# Mutating an antibody Fv against an ABM domain

The target was an ABM domain-containing protein from the Terrabacteria group. Its site comprised a helix and the loop that follows it.

Target sequence: MHARLVRFGLPPGSRPVFEALAADLRPLIEARPGCCGVTFFGDDADGQWGMFVLWASQEDANGAAAVMRPRLDAHLRGHLQAPPDTRLFDVIEAT

Starting Fv: VH: QVQLVQSGAEVKKPGSSVKVSCKASGYTFTDYYINWVRQAPGQGLEWMGRVFPENGDTDYAEKFKKRVTITADKSTSTAYMELSSLRSEDTAVYYCAREEYGMGYFDYWGQGTLVTVSS VL: EIVLTQSPDFQSVTPKEKVTITCSANSAVGRVYWYQQKPDQSPKLWVHGTSNLASGVPSRFSGSGSGTDFTLTINSLEAEDAATYYCHHASASTSTFGGGTKVEIK

Backbone model:
Amino acid sequence: MHARLVRFGLPPGSRPVFEALAADLRPLIEARPGCCGVTFFGDDADGQWGMFVLWASQEDANGAAAVMRPRLDAHLRGHLQAPPDTRLFDVIEAT
Amino acid sequence: QVQLVQSGAEVKKPGSSVKVSCKASGYTFTDYYINWVRQAPGQGLEWMGRVFPENGDTDYAEKFKKRVTITADKSTSTAYMELSSLRSEDTAVYYCAREEYGMGYFDYWGQGTLVTVSS
Amino acid sequence: EIVLTQSPDFQSVTPKEKVTITCSANSAVGRVYWYQQKPDQSPKLWVHGTSNLASGVPSRFSGSGSGTDFTLTINSLEAEDAATYYCHHASASTSTFGGGTKVEIK
Repeated sequence: MHARLVRFGLPPGSRPVFEALAADLRPLIEARPGCCGVTFFGDDADGQWGMFVLWASQEDANGAAAVMRPRLDAHLRGHLQAPPDTRLFDVIEAT
Repeated sequence: QVQLVQSGAEVKKPGSSVKVSCKASGYTFTDYYINWVRQAPGQGLEWMGRVFPENGDTDYAEKFKKRVTITADKSTSTAYMELSSLRSEDTAVYYCAREEYGMGYFDYWGQGTLVTVSS
Repeated sequence: EIVLTQSPDFQSVTPKEKVTITCSANSAVGRVYWYQQKPDQSPKLWVHGTSNLASGVPSRFSGSGSGTDFTLTINSLEAEDAATYYCHHASASTSTFGGGTKVEIK
């Protein structure tokens, strides 16, 4: 199992932009093969936003990234101050 | 080093088509949009459309939507713009330009391709 | 559809004097970008995110504005700054350029 973490900065007052992004992308991500969950998160005060998605395999994570990237761009284009920070992690079982 | 190298100048008859190429090097081709922008002699810049090479998704300016086809070939790191039903007012320099994901601005430009449409 | 109107279309300016170029949108936009183009050359990214100078752009240039009104300023014009300047806005699926402002040395 793998986790994709995407983080990015938005200007002050961007909560509606992020909420629209989350509402659009959530059902599309959840419909992808191997999706085990998606969480959207943010800190209004710092203007830091993001999501992480759990994938059954690295192949599923990479396939989804290729399809979702242009969709994510459509929401963020013209709002970002720097490129997103994107990383893929192994999930470590703790119990 | 990022480079966008375009195909050479072309002379075309009205009613024909032109296909301009843009070969990218020095970066991961599939991670960046390629935009096409034209400039008629003595005129300003006019955006035509863009492609995302990873999956071939396109966005077209409404003015060109019925006549332009923008594509990308991942195996050769080359983008193409094809404009059909050419008219004399399509005489322009055609540029390709790279856009980093989410940023909106065009950081690297090709050298331009002059397309002349004359009878 | 967003329309960007640049003003003036053309200005001839004495060296060392201040140049102000305006870009006005028909409705509020988040930011604009600026390009410099010299004759027979490709445009070059000059300012992004309204106010961030691209690499290698002299500090005599500055960008500002918000909402519908944006400016590019040259505090003290140098001969090498003679060029045409374009503003640009990127929406979700389209891009739009202003008509350009040609700056010449008087």

Residues are numbered sequentially along each chain, not by an antibody scheme. Binder residues are marked VH or VL, and unmarked residues are the target's. All structures and binding changes were computed, not measured in the lab.

In the starting design, the first running best, VH met the helix around Arg69 and Asp73, while VL lay against the loop around Gly78. Both chains contacted Arg77.

## Trial 1: VH Arg50Leu/Gly102Lys

VH Arg50 formed a salt bridge with Asp73 and rested against Arg77, while the VH Gly102 backbone hydrogen-bonded to Asp73. In the prediction, the variant behaved as a severely compromised binder relative to the start.

No reliable complex emerged. Removing a salt bridge and crowding a lysine into a glycine's space could each have hurt.

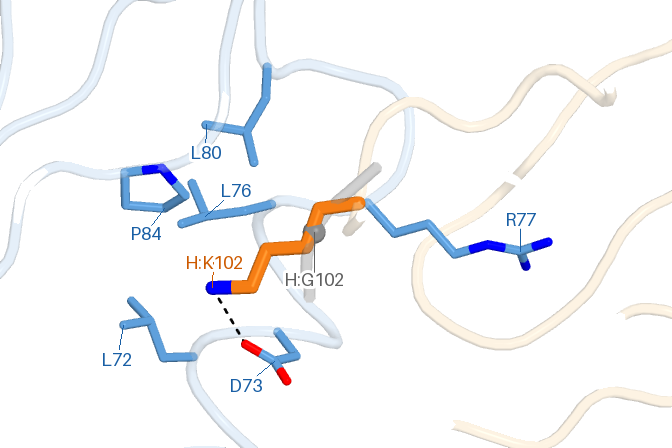
VH Gly102Lys near Asp73, Leu76 and Arg77, with the old side chain gray, the new one orange and target residues blue. Each close-up shows one of several predicted models, with close polar atoms joined by dashes; the discussion ignores those that don't recur across predictions.

## Trial 2: VH Glu54Arg/Phe106Asn

VH Glu54 lay against Ala66, and VH Phe106 grazed Arg77. The computed binding call was a loss against the start.

The variant's placement was uncertain. Arginine may have repelled nearby Arg69, or losing the phenyl ring may have loosened the base of CDR-H3.

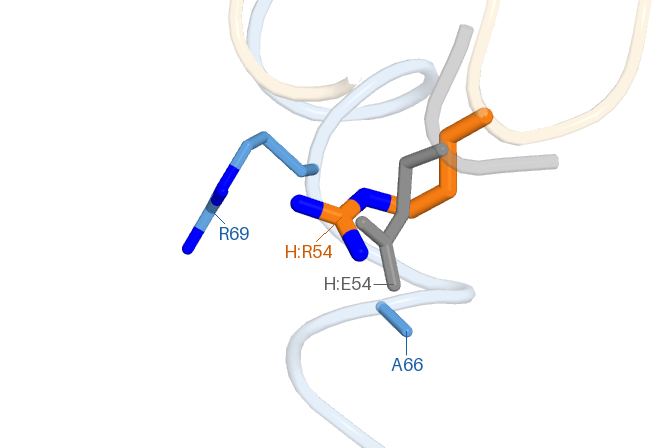
VH Glu54Arg beside Ala66 and Arg69.

## Trial 3: VL Arg31Leu/Asn52Lys/Ala92Ser

VL Arg31 hydrogen-bonded to the backbones of Gly78 and Leu80, VL Asn52 had no lasting contact, and VL Ala92 brushed Ala74 and Arg77. Under these mutations, the interface was predicted to become much stronger, and the variant became the running best.

VL Leu31 nestled against Pro11, Gly78, His79 and Leu80, with a backbone hydrogen bond to Gly78. VL Lys52 bonded to the Gln81 backbone, and VL Ser92 met Ala74. A closer fit along the loop apparently outweighed the Asp73 contacts lost by VH Tyr33 and VH Arg50, though no single mutation could be credited.

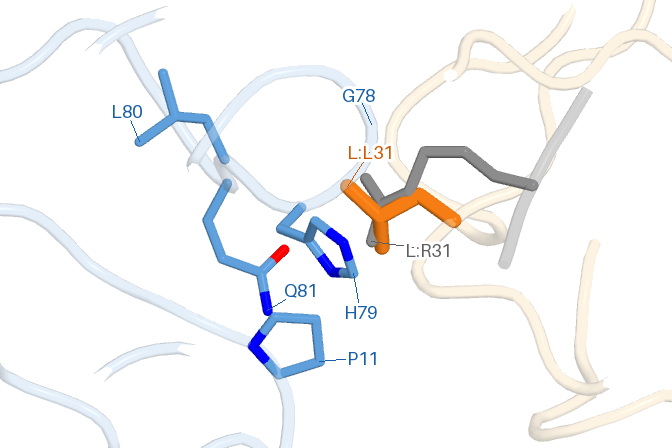
VL Arg31Leu among Pro11, Gly78, His79 and Leu80.

## Trial 4: VL Tyr33Phe/Thr94Ser/Ser95Glu

VL Tyr33 skimmed Gly78, while VL Ser95 and the VL Thr94 backbone hydrogen-bonded to Arg77. Against the running best, the variant lost on predicted affinity.

VL Glu95 made a salt bridge with Arg77, but VL Ser94 let go, and VL Phe33 stayed marginal. Already paired with VH Glu99, Arg77 may have gained less from another acid than it lost with the backbone bond.

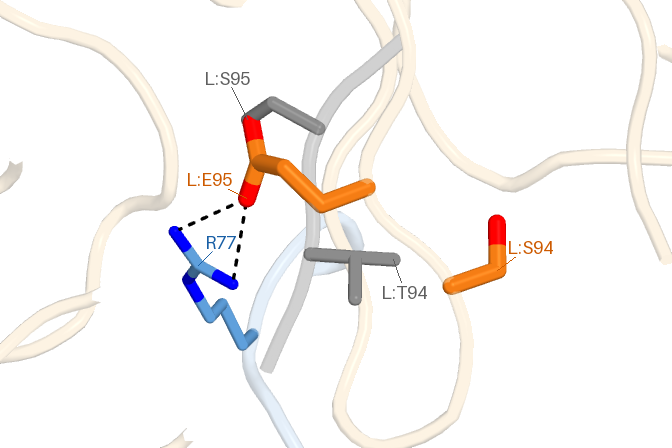
VL Ser95Glu/Thr94Ser beside Arg77.

## Trial 5: VH Tyr101His and VL Leu31Val/Tyr33Lys

VH Tyr101 lay on Arg69 and Asp73, VL Leu31 covered Pro11 and Gly78 through Leu80, and VL Tyr33 just reached Gly78. The modelled binding outcome, compared with the running best, was a large loss.

VH His101 hydrogen-bonded to Arg69 but left Asp73, VL Val31 no longer reached Pro11 or Leu80, and VL Lys33 added nothing. The smaller side chains probably buried less surface.

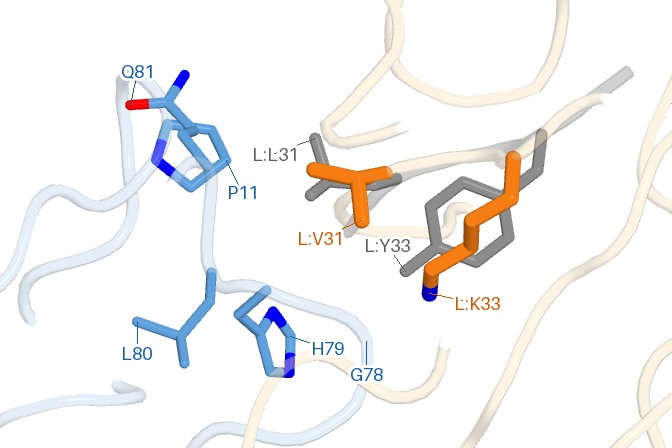
VL Leu31Val/Tyr33Lys near Pro11, Gly78, His79 and Leu80.

## Trial 6: VH Gly102Ala and VL Gly30Ser

Both glycines made only glancing contacts, VH Gly102 with Asp73, Leu76, Arg77 and Leu80, and VL Gly30 with Pro11, Gly78 and His79. Introducing the pair was predicted to raise binding, and both were carried forward.

The VH Ala102 backbone hydrogen-bonded to Asp73, and VL Ser30 to His79. VH Tyr33 and VH Arg50 regained Asp73, although VL Leu31 lost its bond to Gly78. Small side chains in place of flexible glycines may have steadied the loops.

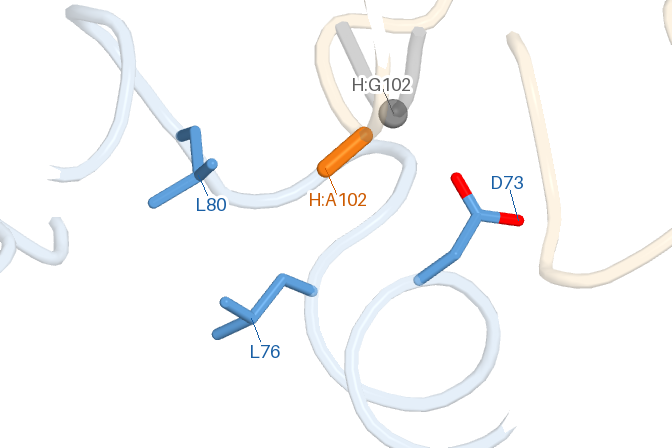
VH Gly102Ala beside Asp73, Leu76 and Leu80.

## Trial 7: VH Glu99Phe and VL Gly49Met/Ser91Gly

Arg77 was held by a salt bridge from VH Glu99 and a backbone hydrogen bond from VL Ser91, while VL Gly49 grazed Gln81. As modelled, the variant behaved as a far poorer binder than the running best.

It could not be placed with confidence. A plausible cause was that phenylalanine deprived Arg77 of its countercharge.

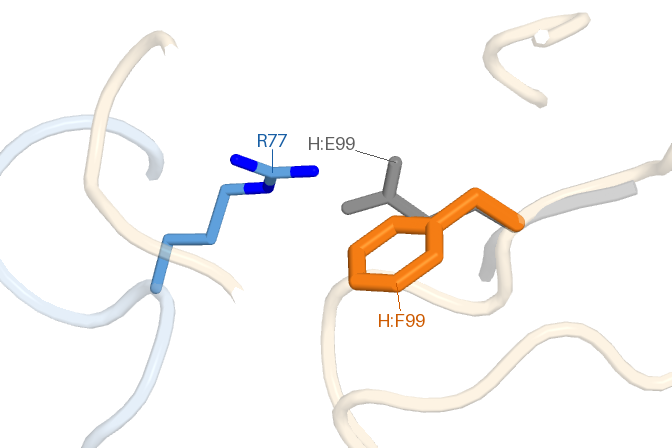
VH Glu99Phe near Arg77, with the variant laid onto the earlier design's pose.

## Trial 8: VH Tyr101Gln and VL Ser92Trp/Thr94Trp

VH Tyr101 covered Arg69 and Asp73 and bonded to their backbones, VL Ser92 touched Ala74, and the VL Thr94 backbone bonded to Arg77. The predicted binding call was a heavy loss.

VH Gln101 scarcely reached Arg69, and other VH contacts fell away. Both tryptophans made backbone bonds to Arg77, and VL Trp92 lay on Ala74 and His75. The missing VH ring was a likely cause, though the added VL bulk could have shifted the fit.

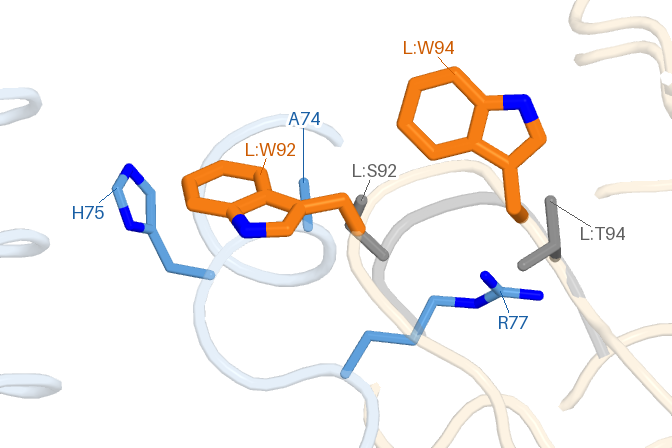
VL Ser92Trp/Thr94Trp near Ala74, His75 and Arg77.

## Trial 9: VL Ser30Thr/His48Pro/Ala90Trp

VL Ser30 hydrogen-bonded to His79, VL Ala90 sat against Arg77, and framework VL His48 had no stable target contact. Under these mutations, the interface was expected to become much weaker.

VL Thr30 touched Pro11 and His79 without the hydrogen bond, and VL Trp90 remained on Arg77. VH Tyr33 lost Asp73, and VH Arg50 no longer rested on Arg77. Tryptophan may have displaced its neighbours, or proline, still away from the target, may have distorted the framework.

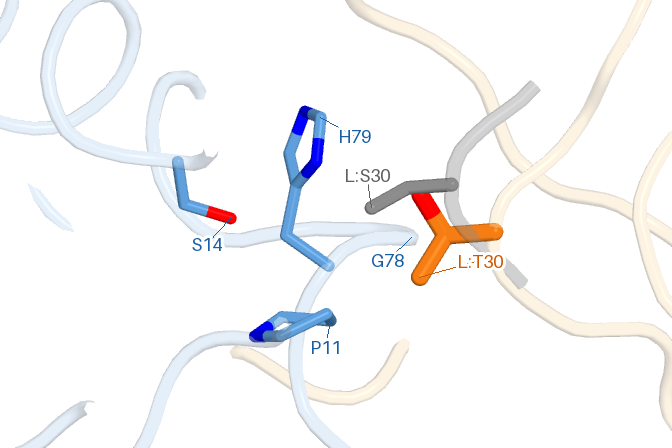
VL Ser30Thr near Pro11 and His79.

## Trial 10: VH Tyr33Arg/Tyr101Trp and VL Lys52Tyr

VH Tyr33 hydrogen-bonded to Asp73 and lay against it, VH Tyr101 engaged Arg69 and Asp73, and VL Lys52 rested on Gln81. Against the running best, the variant lost on computed affinity.

VH Arg33 formed a salt bridge with Asp73, VH Trp101 extended to Leu72 and Pro84, and VL Tyr52 kept Gln81. These favorable-looking contacts did not explain the loss.

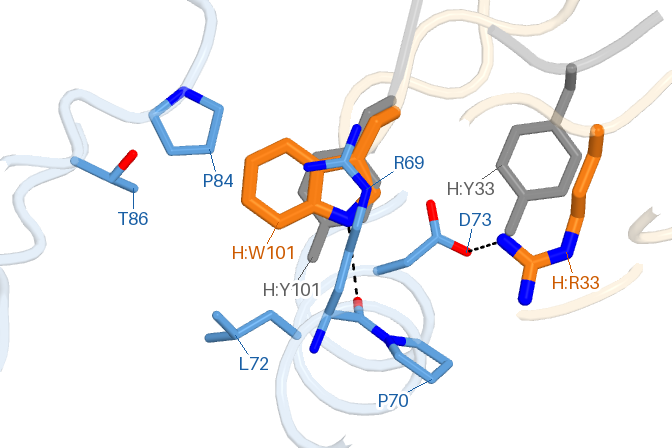
VH Tyr101Trp/Tyr33Arg near Arg69, Leu72, Asp73 and Pro84.

## Trial 11: VH Asp31Gly/Arg50Lys and VL Ser92Ala

VH Asp31 had no persistent contact, VH Arg50 paired with Asp73 alongside Arg77, and VL Ser92 touched Ala74. The predicted binding outcome was a wash, so the running best stayed.

VH Lys50 remained against Arg77 without the salt bridge, VH Gly31 brushed Arg69, and VL Ala92 kept Ala74. New packing by VH Glu99 and VH Ala102 may have offset both the lost bridge and the contacts shed by VH Tyr101.

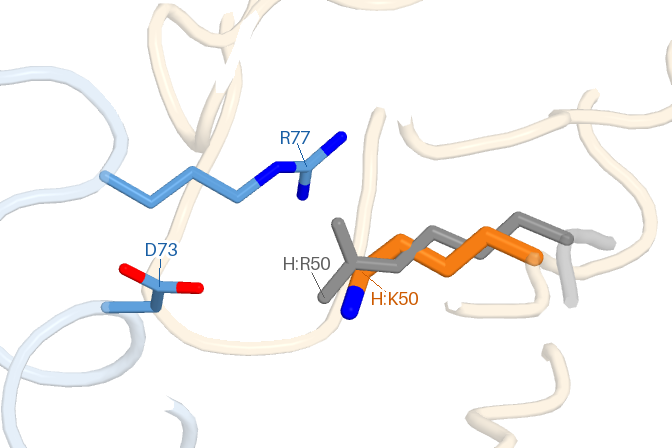
VH Arg50Lys beside Asp73 and Arg77.

## Trial 12: VL Ala90Lys/Ser91Met

VL Ala90 lay against Arg77, and the VL Ser91 backbone hydrogen-bonded to it. Introducing these mutations was predicted to lower binding sharply.

There was no dependable structure to inspect. Longer side chains may have crowded Arg77, with lysine also bringing a like charge.

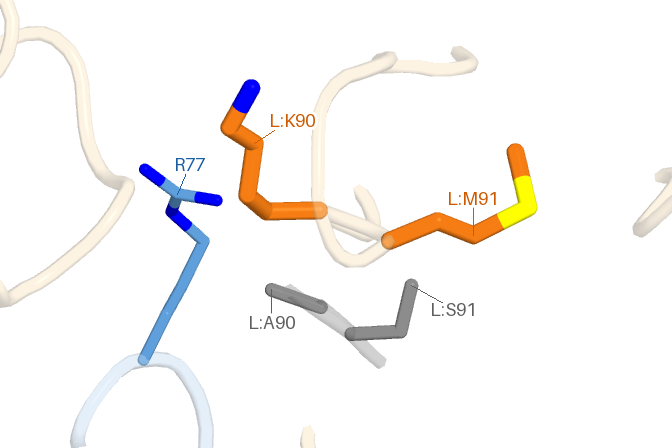
VL Ala90Lys/Ser91Met beside Arg77.

## Trial 13: VH Tyr101Trp and VL Ser93Gly/Thr94Leu

VH Tyr101 engaged Arg69 and Asp73, VL Ser93 grazed Arg77, and the VL Thr94 backbone bonded to that arginine. The variant behaved as an improved binder in the prediction and became the running best.

VH Trp101 spread across Arg69, Leu72, Pro84 and Thr86. VL Leu94 kept the backbone bond, and VL Gly93 stayed peripheral. VH Asp31 gained a salt bridge with Arg69, while VH Tyr33 lost its hydrogen bond to Asp73. The broad indole plausibly suited this patch, but it had also appeared in the trial 10 loss, so the accompanying mutations evidently mattered.

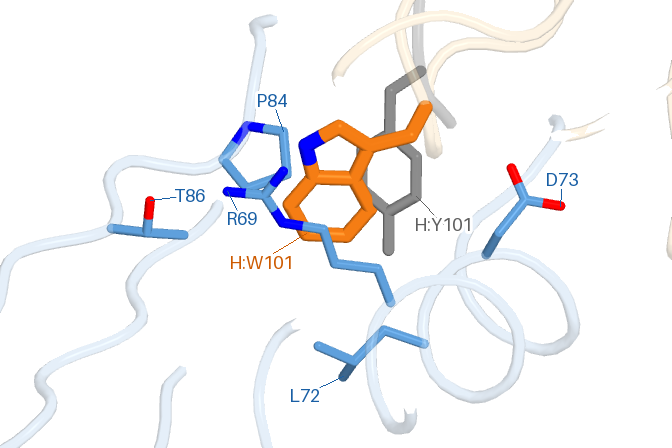
VH Tyr101Trp among Arg69, Leu72, Pro84 and Thr86.

## Trial 14: VH Asn55Asp/Glu99Ala and VL Ser95Asn

VH Asn55 skimmed Ala66 and Pro70, while VH Glu99 paired with Arg77 and VL Ser95 hydrogen-bonded to it. The computed binding call was a loss.

VH Ala99 fell out of contact, although VL Asn95 kept the hydrogen bond. VH Asp55 bridged to Arg69 as VH Asp31 let go. That exchange probably did little to repay the lost Arg77 salt bridge.

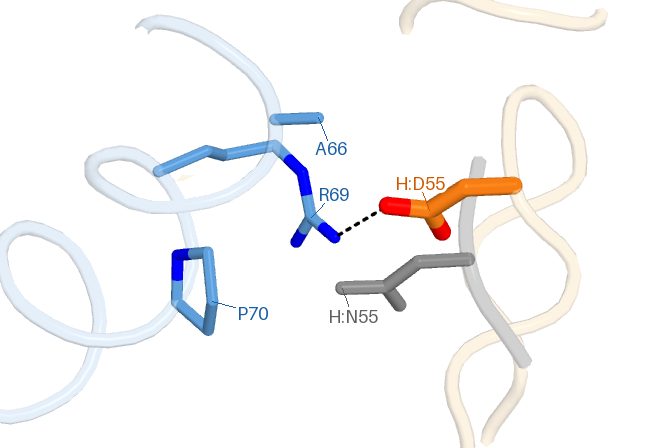
VH Asn55Asp near Ala66, Arg69 and Pro70.

## Trial 15: VH Glu99Thr/Gly104Ile and VL Ser95Ala

All three residues met Arg77: VH Glu99 by a salt bridge, VL Ser95 by a hydrogen bond and VH Gly104 only lightly. Under these mutations, the modelled interface became far weaker.

The complex was too uncertain to yield contacts. Arg77 presumably lost polar partners, and isoleucine may have intruded on its space.

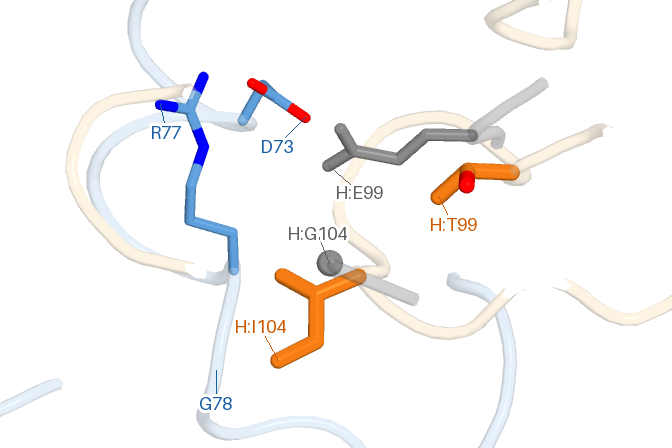
VH Gly104Ile/Glu99Thr near Asp73, Arg77 and Gly78.

## Trial 16: VH Tyr33Trp/Asp57Ala and VL Ala90Lys

VH Tyr33 rested on Asp73, VH Asp57 brushed Pro70, and VL Ala90 bordered Arg77. Against the running best, the variant lost badly on predicted affinity.

No trustworthy arrangement was found. As in trial 12, lysine beside Arg77 was a suspect, but it was never tested alone.

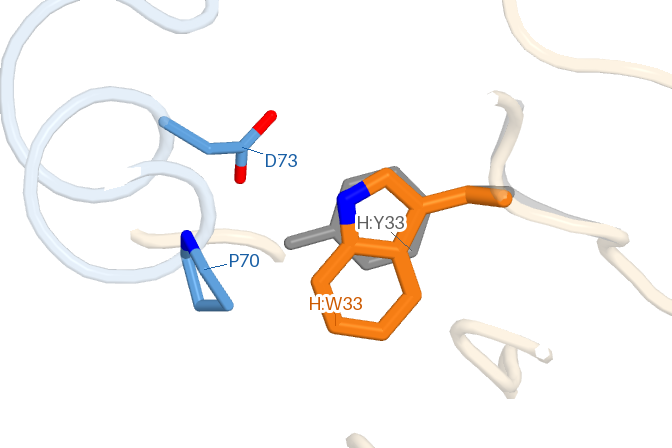
VH Tyr33Trp near Pro70 and Asp73, with the variant superimposed on the earlier design's pose.

## Trial 17: VH Tyr33Phe/Glu99Met

VH Tyr33 lay against Asp73, and VH Glu99 sat near that acid while pairing with Arg77. The expected binding outcome, relative to the running best, was a large loss.

The binding geometry remained unresolved. Because the tyrosine had already lost its hydrogen bond to Asp73, removing the glutamate's charge seemed the likelier cause.

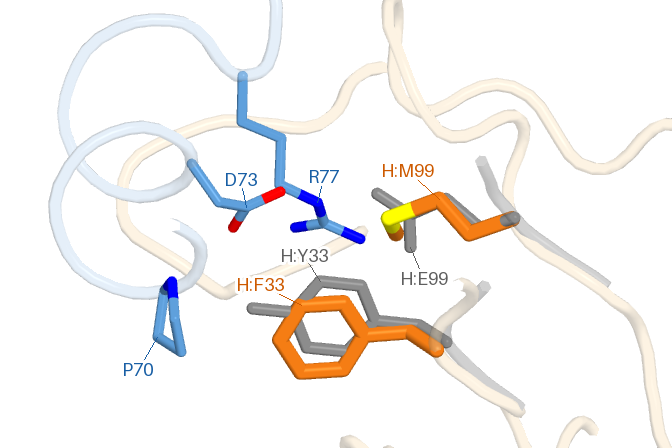
VH Tyr33Phe/Glu99Met near Pro70, Asp73 and Arg77, with the variant laid onto the earlier design's pose.

## The final design and what the predictions favor

The overall best came from trial 13, carrying VH Tyr101Trp/Gly102Ala and VL Gly30Ser/Arg31Leu/Asn52Lys/Ala92Ser/Ser93Gly/Thr94Leu. It was predicted to bind far better than the start, with a confidently modelled interface.

Final Fv: VH: QVQLVQSGAEVKKPGSSVKVSCKASGYTFTDYYINWVRQAPGQGLEWMGRVFPENGDTDYAEKFKKRVTITADKSTSTAYMELSSLRSEDTAVYYCAREEWAMGYFDYWGQGTLVTVSS VL: EIVLTQSPDFQSVTPKEKVTITCSANSAVSLVYWYQQKPDQSPKLWVHGTSKLASGVPSRFSGSGSGTDFTLTINSLEAEDAATYYCHHASSGLSTFGGGTKVEIK

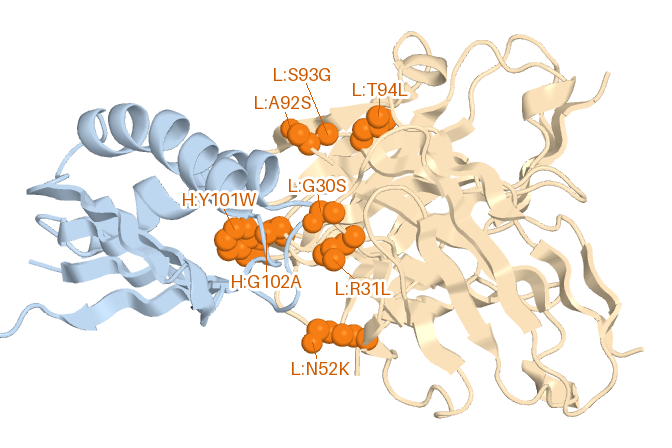
The final complex, with the target pale blue, the binder pale orange and side chains that differ from the start as orange spheres.

Along the target's loop, the predictions favor leucine at VL 31 over Gly78 to Leu80, serine at VL 30 to hydrogen-bond with His79, and lysine at VL 52 beside Gln81. Along the helix, they favor a large aromatic at VH 101, alanine at VH 102 and a small residue at VL 92. VH Tyr33 and VH Arg50 flank Asp73, although the salt bridge there appeared dispensable. All these preferences were inferred from combined mutations.

Above all, the predictions favor a polar, uncrowded pocket for Arg77, with glutamate at VH 99, a neutral hydrogen-bonding side chain at VL 95, backbone bonds from VL 91 and VL 94, and a small residue at VL 90. They argue against removing the VH 99 acid, putting bulk or positive charge at VL 90, or shrinking VH 101, since every variant with such a change was predicted to bind more weakly.